# Minibinder replacements against a Vibrio exonuclease domain-containing protein

Target, an exonuclease domain-containing protein from Vibrio: MTQKYFNEDTHVACVDFEFNIPRSGRLAEKHIVEVGVIICDLRGCEIDRLSMMVRPLGRLSEKTLSFLGKTRSEFESAPSLSDAVNAMEALFRKHNVQMWCSWGDMDLKVARSQFGLIGFHNSLVLSTEYVDLQNEWAYSYNHIGKRMSLIDVVEDFIGVWEGNQHLAVDDAKNLSRVLSILEAN

Starting minibinder: NEAERFVSGKAKPINKKLVARARSLGHDEAVAIFDAGHAEMKKAGEAGDMDEVMKRFKKLTRDLVPLIQ

All structures and binding outcomes described here were computed, and none was measured.

## Trial 1: Arg21→Val, Phe57→Ile and Gln69→Tyr

With Arg21→Val, Phe57→Ile and Gln69→Tyr, the binder scored far below the starting design, which remained the current lead. Arg21, in helix 1, had touched target Arg43 and Ala184 and hydrogen-bonded to the Ser180 backbone. Phe57, in helix 3, had rested against target Tyr141 and Phe157, while terminal Gln69 had no lasting contact. The variant could not be placed reliably, and no single replacement could be blamed.

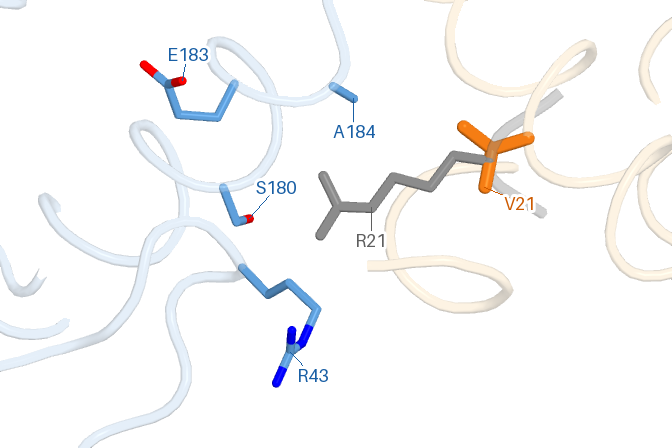
Arg21→Val overlaid on the earlier pose near target Arg43, Ser180, Glu183 and Ala184, with the old side chain gray, the new one orange and target residues blue. Each close-up shows one of several predicted models, with close polar atoms joined by dashes; the text counts only contacts that most of the models share.

## Trial 2: Lys17→Gly

Lys17→Gly brought a large predicted loss and was discarded. Lys17, in helix 1, had lain against target Asn185, and the variant had no dependable binding mode. Glycine removed that side chain and may also have loosened the helix.

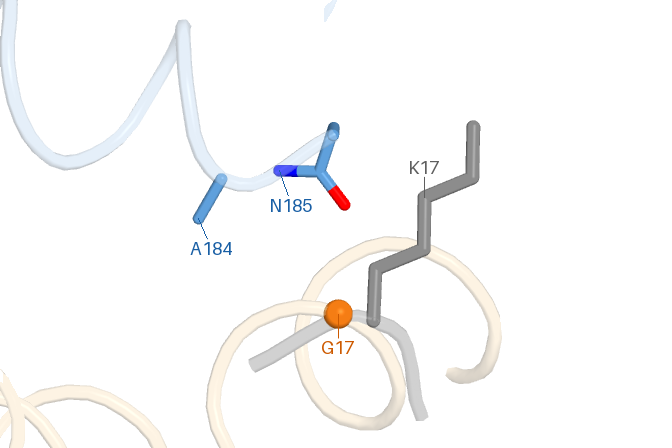
Lys17→Gly beside target Ala184 and Asn185.

## Trial 3: Ile14→Ala

Ile14→Ala gave a predicted gain and became the current lead. Both side chains at this helix 1 position touched target Tyr141, so the contacts alone did not explain the result. Alanine favors helices more than isoleucine does and may have fitted more easily against the ring.

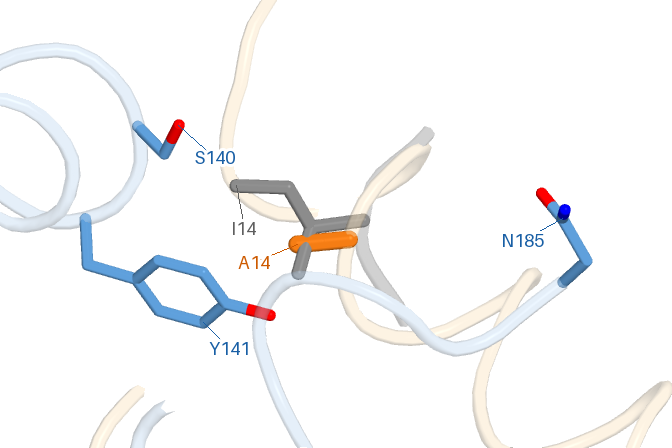
Ile14→Ala beside target Ser140, Tyr141 and Asn185.

## Trial 4: Val65→Ser

The Val65→Ser variant scored above the current lead and replaced it. Val65, in helix 3, had contacted target Ile158 and Ile181. Serine kept the Ile158 contact and added a hydrogen bond to the target's Phe157 backbone, while binder Leu18 now reached Ile181. The smaller side chain may have let the helices settle closer to the target.

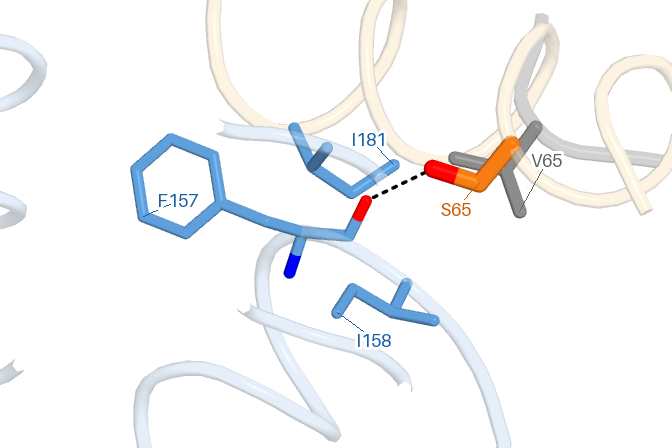
Val65→Ser beside target Phe157, Ile158 and Ile181.

## Trial 5: Leu25→Val, Met50→Ile and Ser65→Ala

Together, Leu25→Val, Met50→Ile and Ser65→Ala produced a predicted gain, and all were carried forward. Position 25, in helix 1, still only grazed target Arg43, and position 50, in helix 3, still met target His143. Ala65 stayed against target Ile158 without serine's hydrogen bond, suggesting that the bond was dispensable. Binder Ile68 lost its contact with target Ile181. The gain could not be assigned to any one replacement.

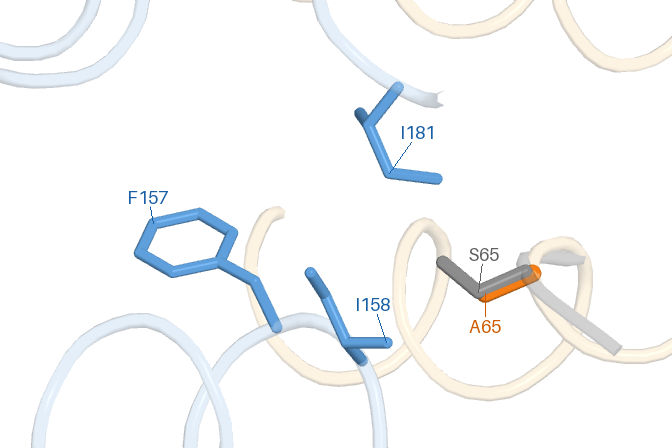
Ser65→Ala beside target Phe157, Ile158 and Ile181.

## Trial 6: Lys17→Gly

On the updated binder, Lys17→Gly scored far below the current lead and was rejected. Lys17 had by now been resting on target Ala184, and glycine again left no credible pose. The intervening replacements had apparently not relieved the need for a side chain or helix support here.

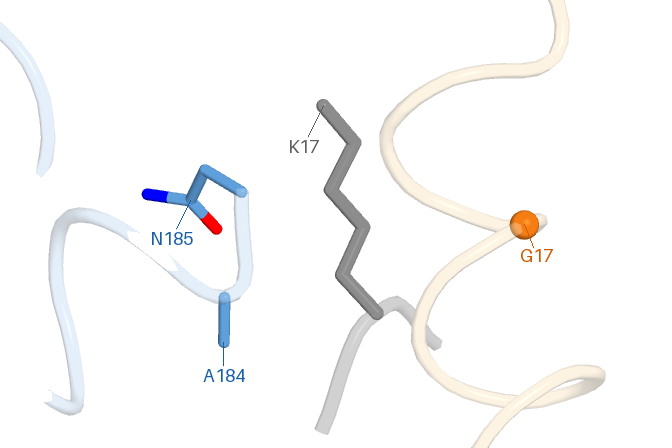
Lys17→Gly overlaid on the earlier pose near target Ala184 and Asn185.

## Trial 7: Ile50→Met

The reversion Ile50→Met caused a large predicted loss, so isoleucine stayed. Ile50 had sat against target His143, whereas the variant's placement was uncertain. The more rigid isoleucine may have steadied this contact, but methionine had served in earlier designs, so the preference seemed to depend on the surrounding sequence.

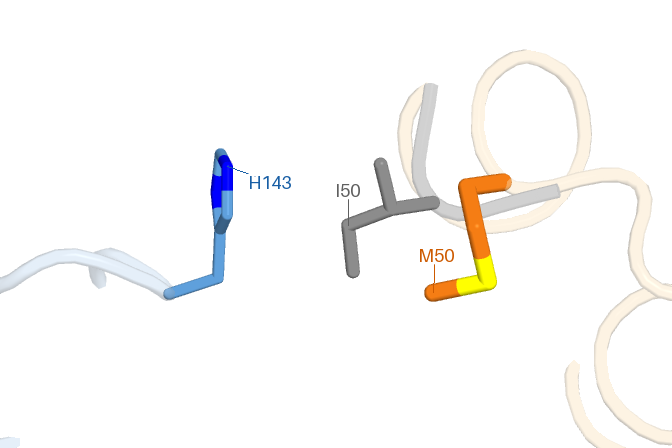
Ile50→Met overlaid on the earlier pose near target His143.

## Trial 8: Gly45→Ala

Gly45→Ala scored about level with the current lead and was not adopted. Neither residue at this helix 2 position made a persistent target contact, and any helix stabilization by alanine went unrewarded.

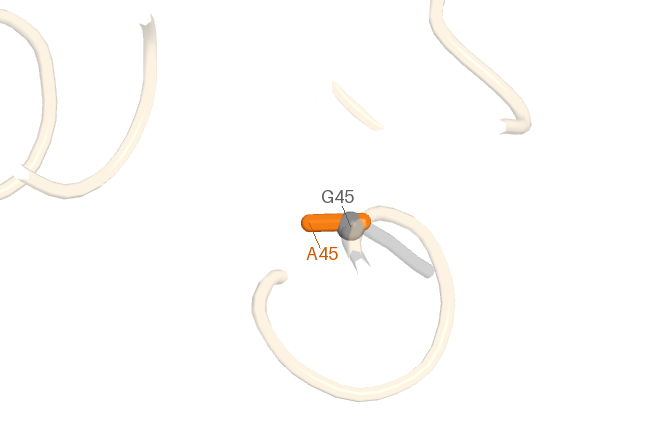
Gly45→Ala, with no target residue close enough to draw.

## Trial 9: Glu40→Ala, Ile50→Met and Ala65→Ser

A large predicted loss followed Glu40→Ala, Ile50→Met and Ala65→Ser, and the current lead was retained. Glu40, in helix 2, had made no stable target contact, while Ile50 and Ala65 had touched target His143 and Ile158, respectively. No trustworthy complex emerged. Ile50→Met could have sufficed, given trial 7, leaving the effects of the other two unresolved.

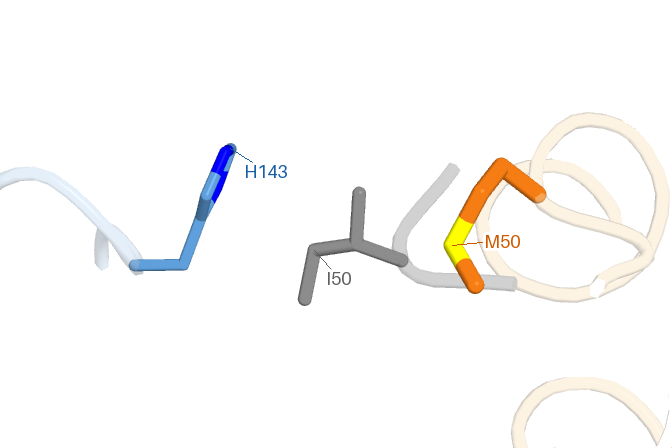
Ile50→Met overlaid on the earlier pose beside target His143.

## Trial 10: Lys17→Gly, Ile50→Met and Arg56→His

Combining Lys17→Gly, Ile50→Met and Arg56→His gave a variant that scored far below the current lead and was dropped. Lys17 and Ile50 had contacted target Ala184 and His143, but Arg56, in helix 3, had no regular partner on the target. The variant could not be positioned with confidence. Since the first two replacements had each been damaging alone, little could be inferred about histidine.

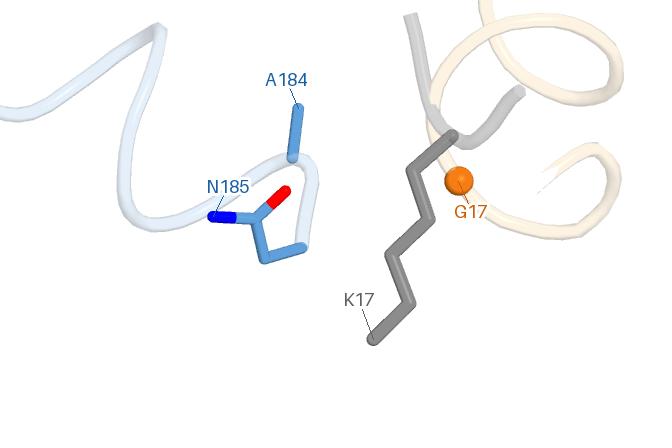
Lys17→Gly overlaid on the earlier pose beside target Ala184 and Asn185.

## Trial 11: Phe57→Val

Phe57→Val led to a large predicted loss and was not kept. Phenylalanine had contacted both target Tyr141 and Phe157, whereas valine only brushed Phe157. Binder Arg21 also lost its hydrogen bond to the target's Glu183 backbone. Valine was probably too short to bridge the two aromatic rings.

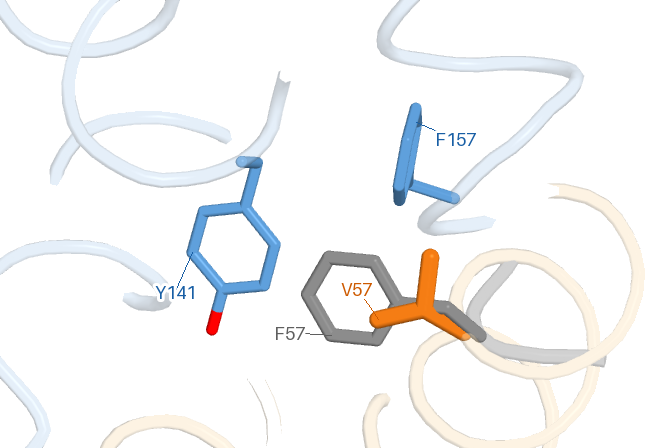
Phe57→Val beside target Tyr141 and Phe157.

## Trial 12: Glu40→Ala

On its own, Glu40→Ala scored far below the current lead, which stood. The variant had no reliable pose, although Glu40 had not consistently touched the target. The contacts offered no explanation, and an effect on the binder's fold or charge balance was only a possibility.

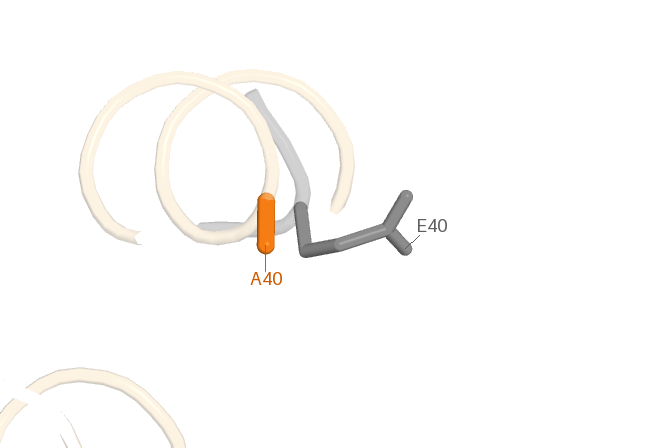
Glu40→Ala overlaid on the earlier pose, with no target residue close enough to draw.

## Trial 13: Val25→Leu

Restoring leucine with Val25→Leu made little predicted difference, and valine was retained. The faint contact with target Arg43 disappeared, and binder Ile68 regained target Ile181. Position 25 therefore seemed to have contributed little to the gain in trial 5.

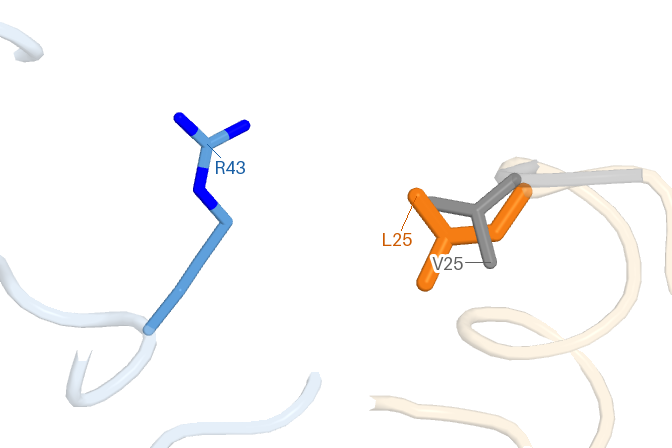
Val25→Leu beside target Arg43.

## Trial 14: Met54→Arg, Lys58→Glu and Arg62→Tyr

The helix 3 replacements Met54→Arg, Lys58→Glu and Arg62→Tyr scored far below the current lead and were set aside. Met54 had touched target His143, and Lys58 had lain against target Phe157 and formed a salt bridge with Asp156. Arg62 had covered target Phe157, Ile158 and Gly159, with hydrogen bonds to the Glu155 and Phe157 backbones.

The variant adopted a different pose, in which Arg54 had no lasting contact. Glu58 hydrogen-bonded to target Ser80 but lay near the like-charged Asp83, and Tyr62 hydrogen-bonded to the backbones of target Arg55 and Leu81. Reversing the charge opposite Asp156 plausibly disfavored the original site, although no replacement was tested alone.

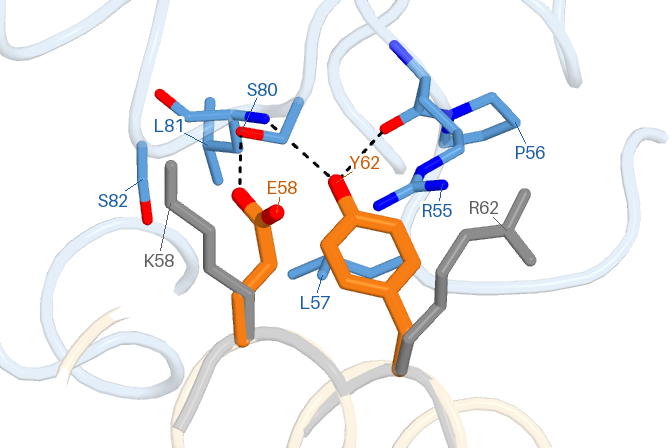
Arg62→Tyr and Lys58→Glu, with the old binder overlaid on the new pose, near target Arg55, Leu57, Ser80 and Leu81.

## Trial 15: Lys10→Glu

Lys10→Glu resulted in a large predicted loss, leaving the current lead in place. Lys10, in helix 1, had hydrogen-bonded to the backbone of target Tyr139. Glutamate held no target contact, and the pose shifted, probably because a carboxylate cannot donate a hydrogen bond to a backbone carbonyl.

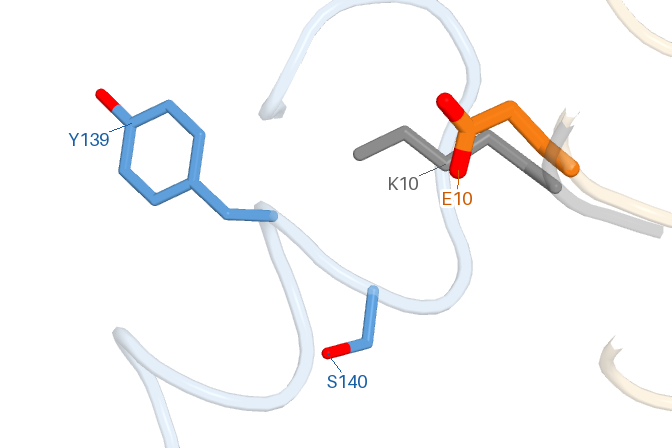
Lys10→Glu beside target Tyr139 and Ser140.

## Trial 16: Arg21→Met, Lys58→Arg and Ile68→Val

The variant carrying Arg21→Met, Lys58→Arg and Ile68→Val scored far below the current lead and was rejected. Arg21 had touched target Ala184 and hydrogen-bonded to the Glu183 backbone, despite the nearby positive charge of target Arg43. Lys58 had paired with target Asp156, and Ile68, in helix 3, had touched target Ser180. No convincing pose remained. Methionine lacked arginine's hydrogen-bond donors, but the other two replacements could also have been responsible.

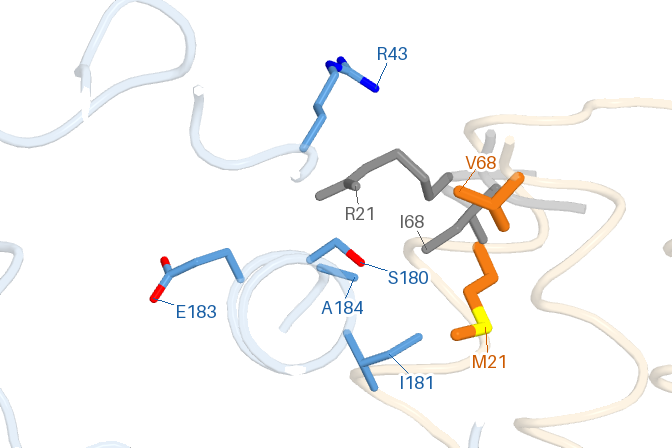
Arg21→Met and Ile68→Val overlaid on the earlier pose near target Arg43, Ser180, Ile181, Glu183 and Ala184.

## Trial 17: Phe57→Tyr

Phe57→Tyr incurred a large predicted loss and was discarded. Phenylalanine had nestled against target Tyr141 and Phe157, but the tyrosine variant could not be placed reliably. The added hydroxyl may have been crowded or buried without a partner. Together with the valine result, this suggested that both size and nonpolar character mattered.

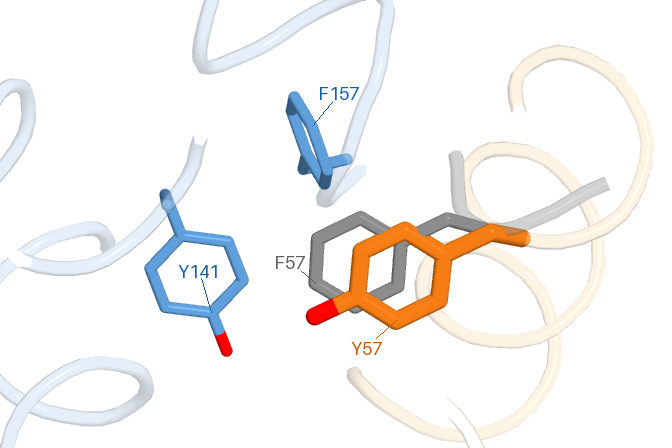
Phe57→Tyr beside target Tyr141 and Phe157.

## Final design and target preferences

The best design came from trial 5 and differed from the start by Ile14→Ala, Leu25→Val, Met50→Ile and Val65→Ala. It scored far above the starting design, with a confidently predicted interface.

Final minibinder: NEAERFVSGKAKPANKKLVARARSVGHDEAVAIFDAGHAEMKKAGEAGDIDEVMKRFKKLTRDLAPLIQ

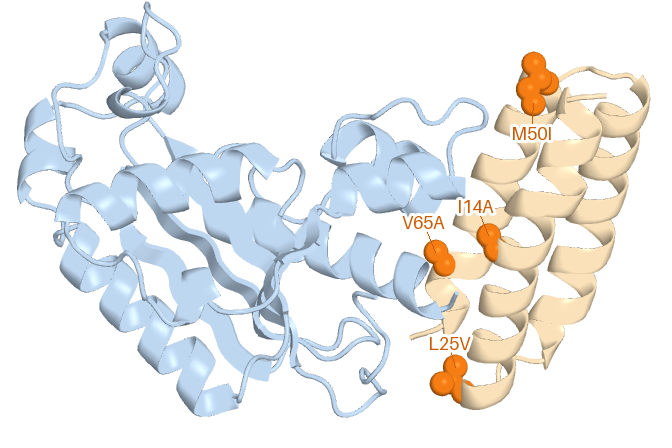
The final complex, with the target pale blue, the binder pale orange and side chains that differ from the start as orange spheres.

The predictions favored nonpolar contacts from binder helices 1 and 3. Phe57 bridged target Tyr141 and Phe157, with Thr61 also on Phe157. Phe6, Ile50 and Met54 gathered around target His143, while Leu18 met target Ile181 and Ile68 met target Ser180. Small side chains were preferred at position 14, facing target Tyr141, and position 65, facing target Ile158.

Long, basic side chains supplied the polar contacts. Lys10, Arg21 and Arg62 hydrogen-bonded to the target backbone at Tyr139, Glu183 and Glu155, respectively, and Lys58 paired with target Asp156. The last three of these binder residues were changed only in combinations, so their individual importance was less certain. Lys17 rested on target Ala184.

The predictions argued against glutamate at binder position 10, glycine at 17, valine or tyrosine at 57 and, in the final sequence, methionine at 50. They also favored keeping Glu40, even though it made no lasting contact with the target.